# Designing a minibinder against a ThiS family protein

A methionine on a β-strand, with a phenylalanine and a tyrosine nearby, marks the binding site on this ThiS family protein from Synechococcus sp. MEDNS5. The starting design was a helical minibinder of 86 residues. All structures were predicted, and every binding outcome was inferred from them rather than measured.

Target sequence: MCAILVKILNLMSCTIDLPKIYMQELGLQDKPVISASNLEEVFNFMKITYPSIFDQLFDSTGSAKQYVAIFLNGKNIRDLSISNKLIEDDSIISFMIPIAGG

Starting binder: MSAEEIMKEIKEKYLKRFVELVEAGGDVDDAMEVYDDAYKYLKKKGLINEEVKNYLLDYFYDSADFGGGEKSKKKLEKALKKVLNQ

The predicted pose of the binder on its target:
Amino acid sequence: MCAILVKILNLMSCTIDLPKIYMQELGLQDKPVISASNLEEVFNFMKITYPSIFDQLFDSTGSAKQYVAIFLNGKNIRDLSISNKLIEDDSIISFMIPIAGG
Amino acid sequence: MSAEEIMKEIKEKYLKRFVELVEAGGDVDDAMEVYDDAYKYLKKKGLINEEVKNYLLDYFYDSADFGGGEKSKKKLEKALKKVLNQ
């Protein structure tokens, strides 16, 4: 997909960066790249497409679980800062969980 | 070793690298591996309890937000002082 055409259609490219254990569970070899204009669309995509992983990351109220961190382009966006925040082209949404720590 | 010296080592050897990896937007596992190394560093010194573990995690997560992390840094240092004084 040409990035210029995505911008003309008011859609932005977003990469979803998941822990390797979730990637393996989903059978994914590459990080998903989706078209989205805001964070809500990214989360809805995950809810529909990866429901088991979504349920591990978010509670029944739709808030991220306490131990989960969500980063937009390396900036922590905790569920209180999550809004209809617009996605810039080539954005990366990263989900972190504390699997290590023995 | 003092809590202040331990906090300096956590920041210089682990936190700075964690923030770099998170801000680069690369592989989340690489960043969490650095956090795990910081956790293991404290565990080897006998400094881990639930309070220290939780504040260490908060310190790393909050520090990847410009101007963040100072509150959790202070809580972590206080928790470390308690363990060091037992």
């Amino acid at each position: 997909m040409c990035a210029i055409l995505v911008k003309i259609l008011n859609l932005m490219s977003c990469t979803i960066d998941l822990p390797k254990i979730y990637m393996q569970e989903l059978g994914l070899q590459d990080k998903p790249v989706i078209s989205a204009s805001n964070l809500e669309e990214v989360f809805n995509f995950m809810k529909i497409t990866y429901p088991s992983i979504f349920d591990q990351l978010f509670d029944s109220t739709g808030s991220a679980k306490q131990y989960v961190a969500i980063f937009l382009n390396g900036k922590n966006i905790r569920d209180l800062s999550i809004s209809n925040k617009l996605i810039e082209d080539d954005s990366i949404i990263s989900f972190m969980i504390p699997i290590a720590g023995g | 070793m003092s809590a202040e010296e331990i906090m300096k080592e956590i920041k210089e050897k682990y936190l700075k690298r964690f923030v770099e990896l998170v801000e680069a937007g690369g592989d989340v596992d690489d960043a969490m591996e650095v956090y795990d190394d910081a956790y293991k560093y404290l565990k080897k010194k006998g400094l881990i309890n639930e309070e220290v573990k939780n504040y260490l995690l908060d310190y790393f997560y909050d520090s990847a937000d410009f101007g963040g992390g100072e509150k959790s840094k202070k809580k972590l240092e206080k928790a470390l002082k308690k363990v060091l004084n037992q």

Every edit was made to the binder, on the running best at the time.

## 1. Val28→Ser + Phe66→Pro

The Val28→Ser + Phe66→Pro variant was predicted to bind more strongly than the starting design. In helix 2, Val28 had lain against target Asp17, Leu18, Pro19, Ser94 and Met96. Serine kept Met96 and the backbone hydrogen bond to Asp17, and added a bond to the target's Phe95 backbone, suggesting that a small polar group suited this strand edge. Loop residue 66 went from grazing target Lys75 to no steady contact. Both edits were carried forward.

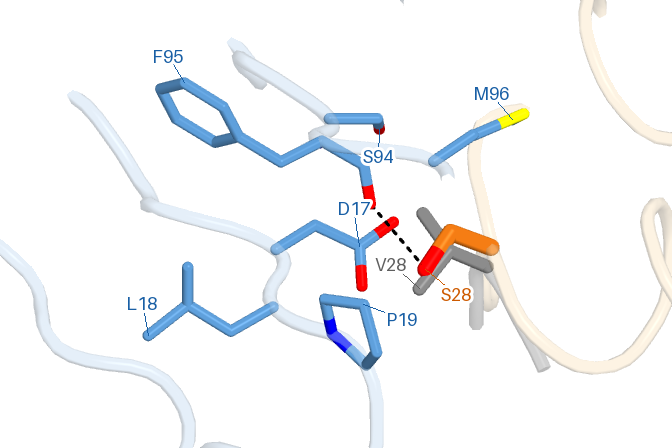
Val28→Ser near Asp17, Phe95 and Met96, with the old side chain gray, the new one orange and target residues blue. These views use one predicted model apiece and draw its polar contacts as dashes; some don't hold up in repeat predictions, and the text doesn't count them.

## 2. Asn54→Gln + Leu57→Ile

For Asn54→Gln + Leu57→Ile, the prediction was better binding. In helix 3, Asn54 had lacked a steady partner, whereas glutamine hydrogen-bonded to target Gln66 and rested on Tyr67, plausibly through its longer reach. Isoleucine retained leucine's contacts with target Tyr67 and Pro98. Both edits were kept.

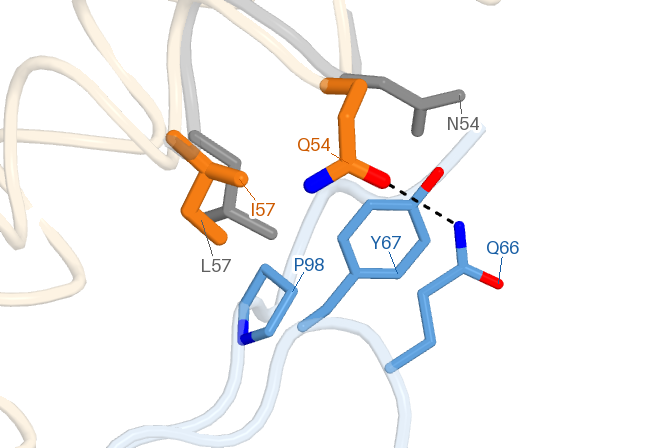
Asn54→Gln + Leu57→Ile with target Gln66, Tyr67 and Pro98.

## 3. Asp29→Ala + Met32→Leu

Asp29→Ala + Met32→Leu was computed to reduce affinity sharply and was discarded. Alanine still touched target Lys20 but lost aspartate's hydrogen bond to its backbone and the contact with Pro19. Met32 had spanned target Met96, Ile97 and Pro98, while the branched leucine met only Pro19. Either loss could have loosened helix 2.

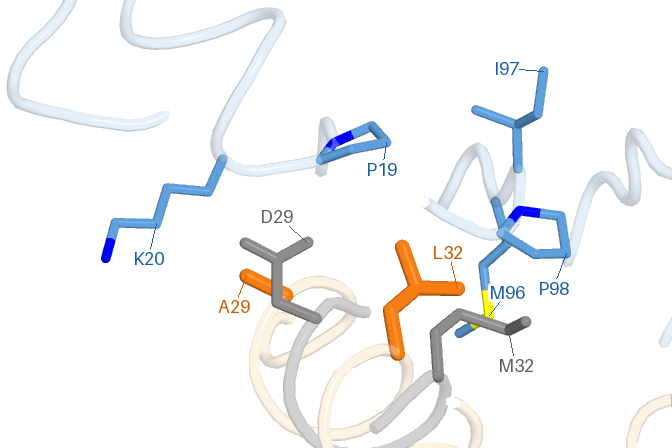
Asp29→Ala + Met32→Leu with target Pro19, Lys20 and Met96 to Pro98.

## 4. Ala64→Val + Asp65→Pro

Ala64→Val + Asp65→Pro probably tightened binding, according to the prediction. Valine, like alanine, sat against target Phe71, but offered more nonpolar surface. Asp65 had hydrogen-bonded to the target's Asn76 backbone; proline made a backbone-to-backbone bond there and may have stiffened the binder's loop. The pair joined the running best.

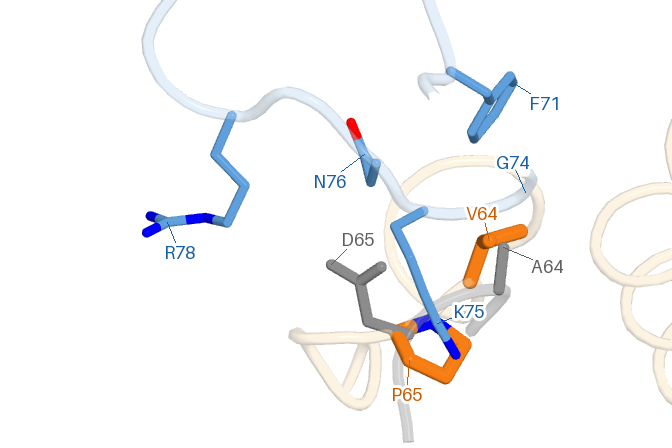
Ala64→Val + Asp65→Pro with target Phe71 and Asn76.

## 5. Asp36→Lys + Gln54→Asp

Predicted affinity after Asp36→Lys + Gln54→Asp was greatly reduced. Asp36, in helix 2, had hydrogen-bonded to the target's Ala100 backbone, whereas lysine found no steady partner. The shorter Asp54 hydrogen-bonded to target Tyr67 but gave up glutamine's packing there and its bond to Gln66. Neither edit was kept.

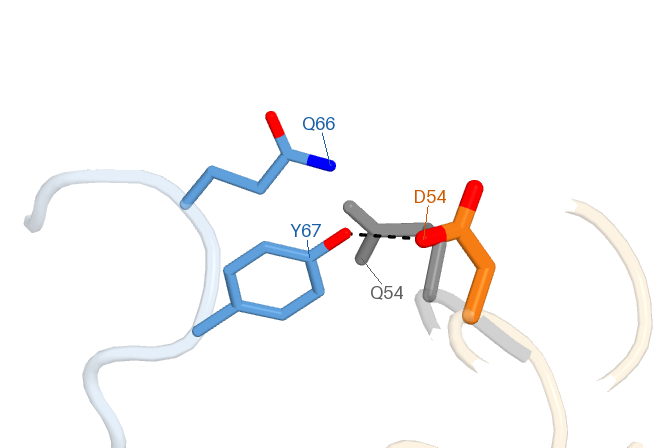
Gln54→Asp with target Gln66 and Tyr67.

## 6. Asp36→Glu + Val64→Phe

Set against the running best, Asp36→Glu + Val64→Phe gave a far weaker modelled binder and was dropped. Glutamate kept the bond to target Ala100 and added one to the Ile99 backbone, and phenylalanine still met Phe71, so the direct contacts explained little. Binder Pro65 lost its bond to target Asn76, perhaps because the larger ring displaced the loop.

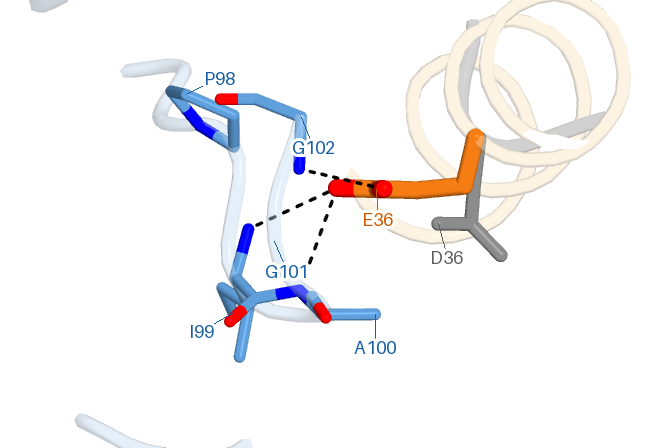
Asp36→Glu with target Ile99 and Ala100.

## 7. Asp58→Phe

The forecast for Asp58→Phe was better binding. Aspartate at this helix 3 position had made no steady contact, while phenylalanine lay against target Gln66 and Tyr67. Covering the tyrosine with an aromatic ring apparently outweighed losses elsewhere, including the bond from binder Gln54 to target Gln66. The edit was carried forward.

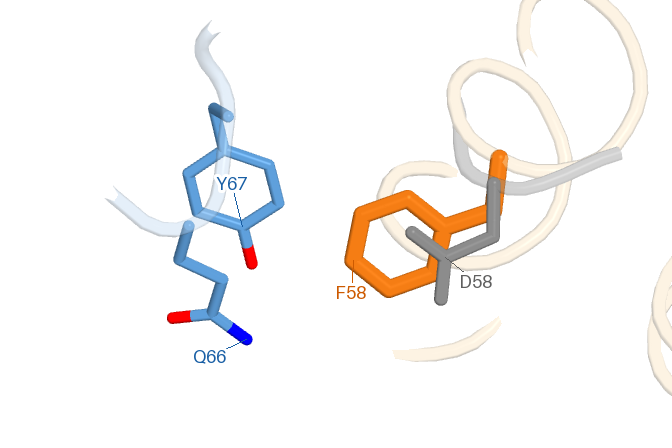
Asp58→Phe with target Gln66 and Tyr67.

## 8. Asp29→Trp + Asp62→Arg

In the modelled complex, Asp29→Trp + Asp62→Arg lowered affinity markedly. Tryptophan reached target Lys20, Ile21 and Ile99 but forfeited the Lys20 backbone bond, as alanine had. Asp62 in helix 3 had only brushed target Asn76; arginine also brushed Arg78, bringing like charges together. Both edits were rejected.

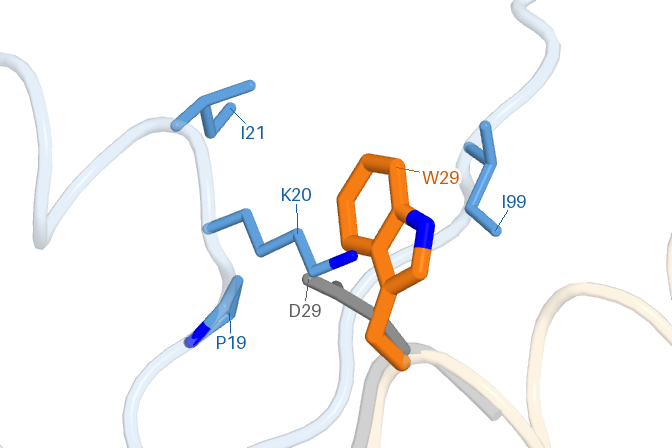
Asp29→Trp with target Lys20, Ile21 and Ile99.

## 9. Tyr61→Trp + Pro66→Ala

Tyr61→Trp + Pro66→Ala was expected to leave the binder holding less tightly and was not adopted. From helix 3, Tyr61 had hydrogen-bonded to the backbones of target Tyr67 and Met96. Tryptophan touched more surface, including Phe71 and Pro98, but lost both bonds, which its bulk may not have repaid. Alanine also lost the contact that Pro66 had by then formed with target Asn76.

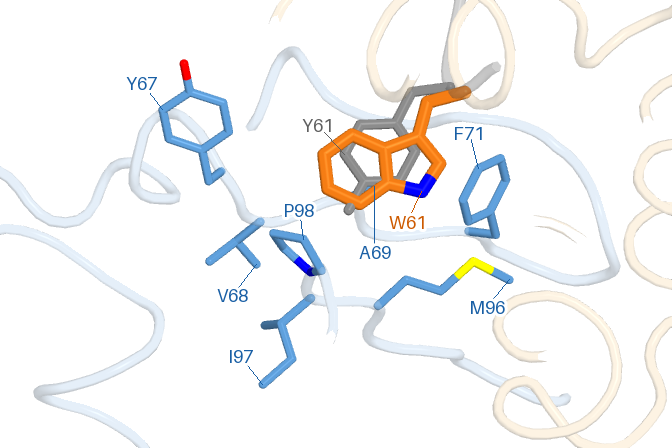
Tyr61→Trp with target Tyr67, Phe71, Met96 and Pro98.

## 10. Phe18→Thr + Glu23→Gln

Computed affinity fell steeply after Phe18→Thr + Glu23→Gln, and the pair was discarded. Both positions lay in helix 1. Threonine lost phenylalanine's contact with target Met96, and neutral glutamine merely grazed Gly74 where glutamate had formed a salt bridge with Lys75. The two costs could not be separated.

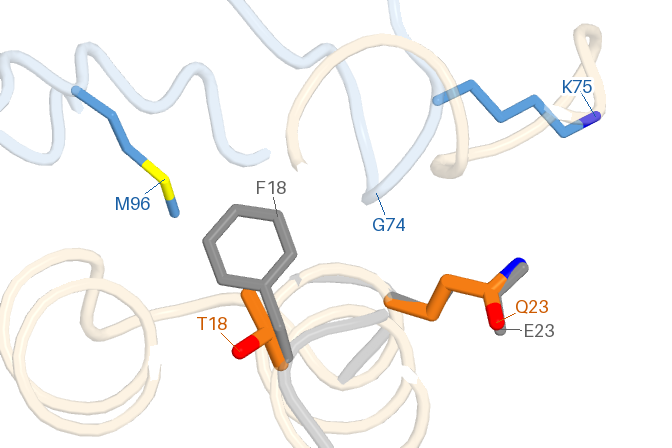
Phe18→Thr + Glu23→Gln with target Gly74, Lys75 and Met96.

## 11. Ser28→Pro + Phe58→Asp

The Ser28→Pro + Phe58→Asp variant was predicted to bind much more weakly than the running best. Proline, lacking both a hydroxyl and an amide hydrogen, touched target Asp17, Leu18 and Met96 but lost serine's hydrogen bonds to Asp17 and Phe95. Aspartate undid the packing against target Gln66 and Tyr67. Neither edit was retained.

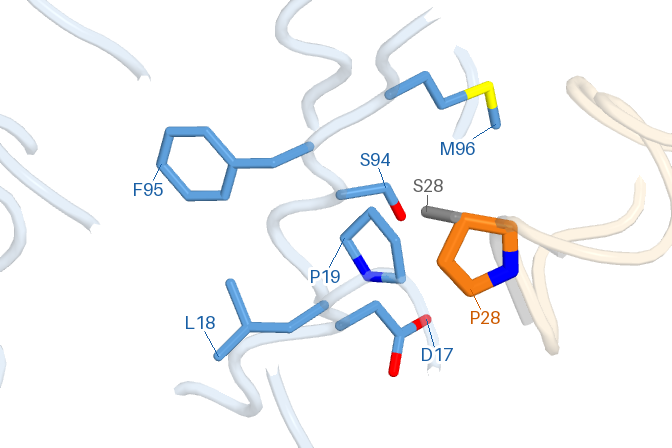
Ser28→Pro with target Asp17, Leu18, Phe95 and Met96.

## 12. Phe18→Tyr + Phe58→His

For Phe18→Tyr + Phe58→His, the model indicated far worse binding. Tyrosine preserved the contact with target Met96, but histidine traded phenylalanine's packing for a hydrogen bond to the Gln66 backbone. A polar ring may have covered target Tyr67 poorly, although the added hydroxyl at position 18 could also have mattered. The running best stood.

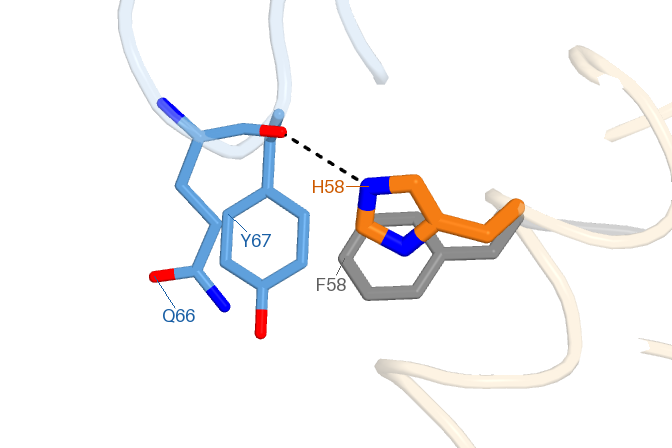
Phe58→His with target Gln66 and Tyr67.

## 13. Asp27→Glu + Phe58→Leu

Asp27→Glu + Phe58→Leu reduced the computed affinity and was set aside. Loop residue Asp27 had sat near the like charge of target Asp17; glutamate only skimmed Asp17 and Lys31. Leucine kept target Tyr67 but lost Gln66, suggesting that it replaced the flat phenyl ring only in part.

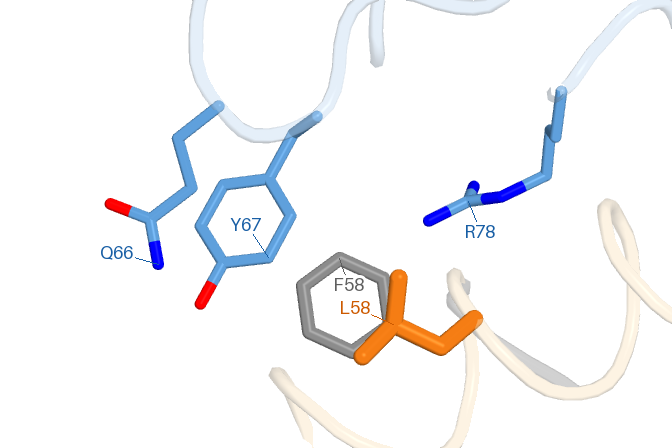
Phe58→Leu with target Gln66 and Tyr67.

## 14. Asp29→Asn

Asp29→Asn probably left binding just as tight, judging by the prediction. Asparagine kept the contacts with target Pro19 and Lys20, including the Lys20 backbone bond, and added a bond to the Leu18 backbone. Size and hydrogen bonding therefore seemed to matter more here than charge. Asp29 stayed in the running best.

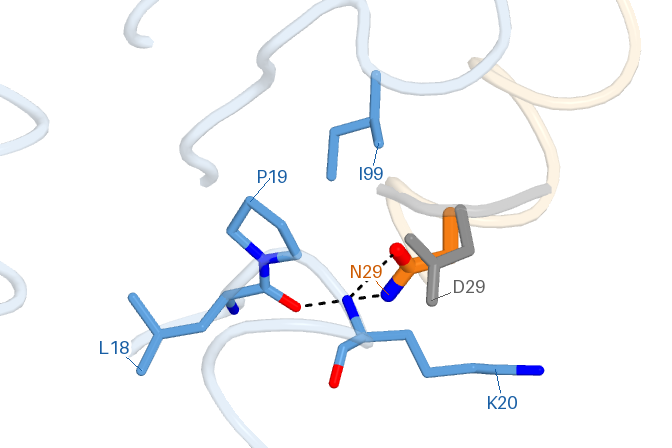
Asp29→Asn with target Leu18, Pro19 and Lys20.

## 15. Glu23→Trp + Lys53→Arg

Expected affinity after Glu23→Trp + Lys53→Arg was reduced. Tryptophan lay against target Gly74 and Lys75 but could not form glutamate's salt bridge. In helix 3, lysine had scarcely reached the target's terminal Gly101 and Gly102, whereas arginine hydrogen-bonded to the Gly102 backbone. That bond to a presumably mobile tail may have been poor compensation, and both edits were dropped.

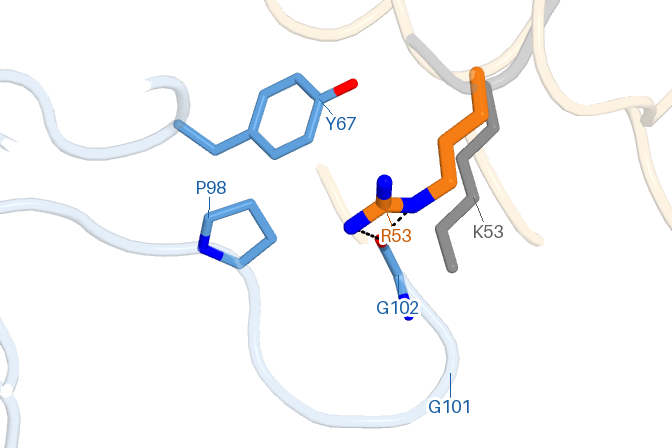
Lys53→Arg with target Gly101 and Gly102.

## 16. Lys53→Glu + Pro66→Ala

Compared with the running best, Lys53→Glu + Pro66→Ala was a much weaker binder in the model and was rejected. Glutamate lost lysine's faint contact with the target's tail, possibly repelled by the terminal carboxylate. Alanine again lost proline's contact with target Asn76, and the neighbouring Pro65 lost its backbone bond to that residue.

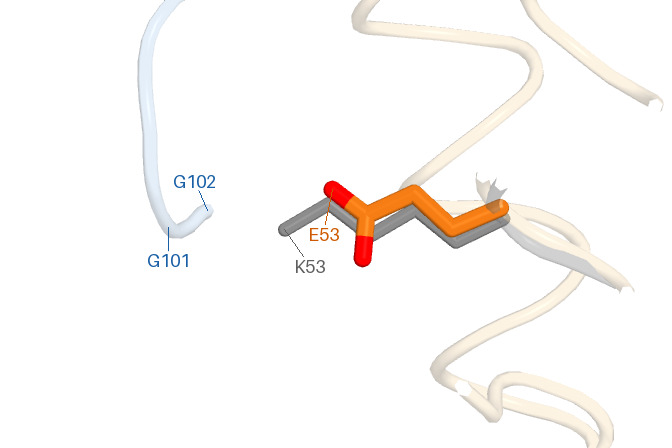
Lys53→Glu with target Gly101 and Gly102.

## 17. Pro65→Ala + Pro66→Val

The outlook for Pro65→Ala + Pro66→Val was far worse predicted binding. The prolines had engaged target Asn76 through a backbone bond and packing; alanine hardly reached it, and valine made no steady contact. Their rings had probably held the loop in a suitable shape. Neither edit was kept.

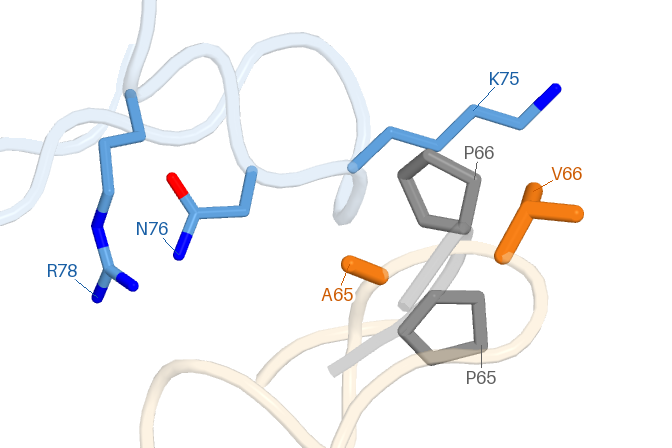
Pro65→Ala + Pro66→Val with target Lys75, Asn76 and Arg78.

## The best design and what the target favored

The best design came from trial 7 and combined Val28→Ser, Asn54→Gln, Leu57→Ile, Asp58→Phe, Ala64→Val, Asp65→Pro and Phe66→Pro. It was predicted to bind far better than the start, with a confidently modelled interface.

Final binder: MSAEEIMKEIKEKYLKRFVELVEAGGDSDDAMEVYDDAYKYLKKKGLINEEVKQYLIFYFYDSVPPGGGEKSKKKLEKALKKVLNQ

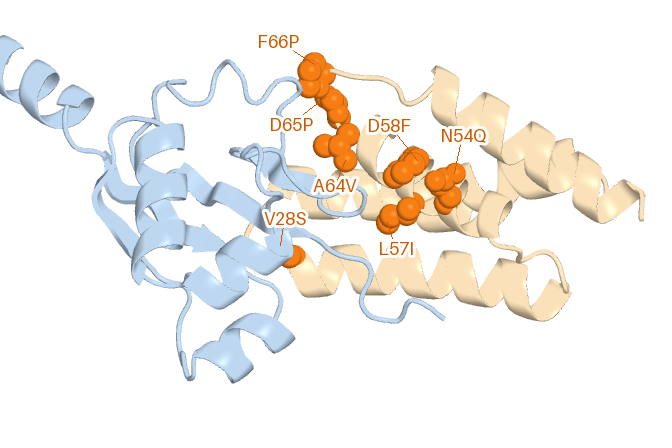
The final complex, with the target pale blue, the binder pale orange and side chains that differ from the start as orange spheres.

The predictions favored nonpolar cover of target Met96 by binder Phe18, Val22, Ala31, Met32 and Tyr61, and of target Phe71 by Val22 and Val64. Target Tyr67 was best met by Gln54, Ile57 and Phe58, the last being the only gain isolated by a single edit. Polar anchors surrounded this core: a small hydroxyl at binder position 28, aspartate or asparagine at 29, the tyrosine hydroxyl at 61, and an acid at 23 facing target Lys75. Prolines at 65 and 66 suited target Asn76.

Although mostly from paired edits, the predictions argued against trading these hydrogen bonds or the salt bridge for bulk, placing a polar residue at 58, putting a large ring at 64, or replacing the loop prolines.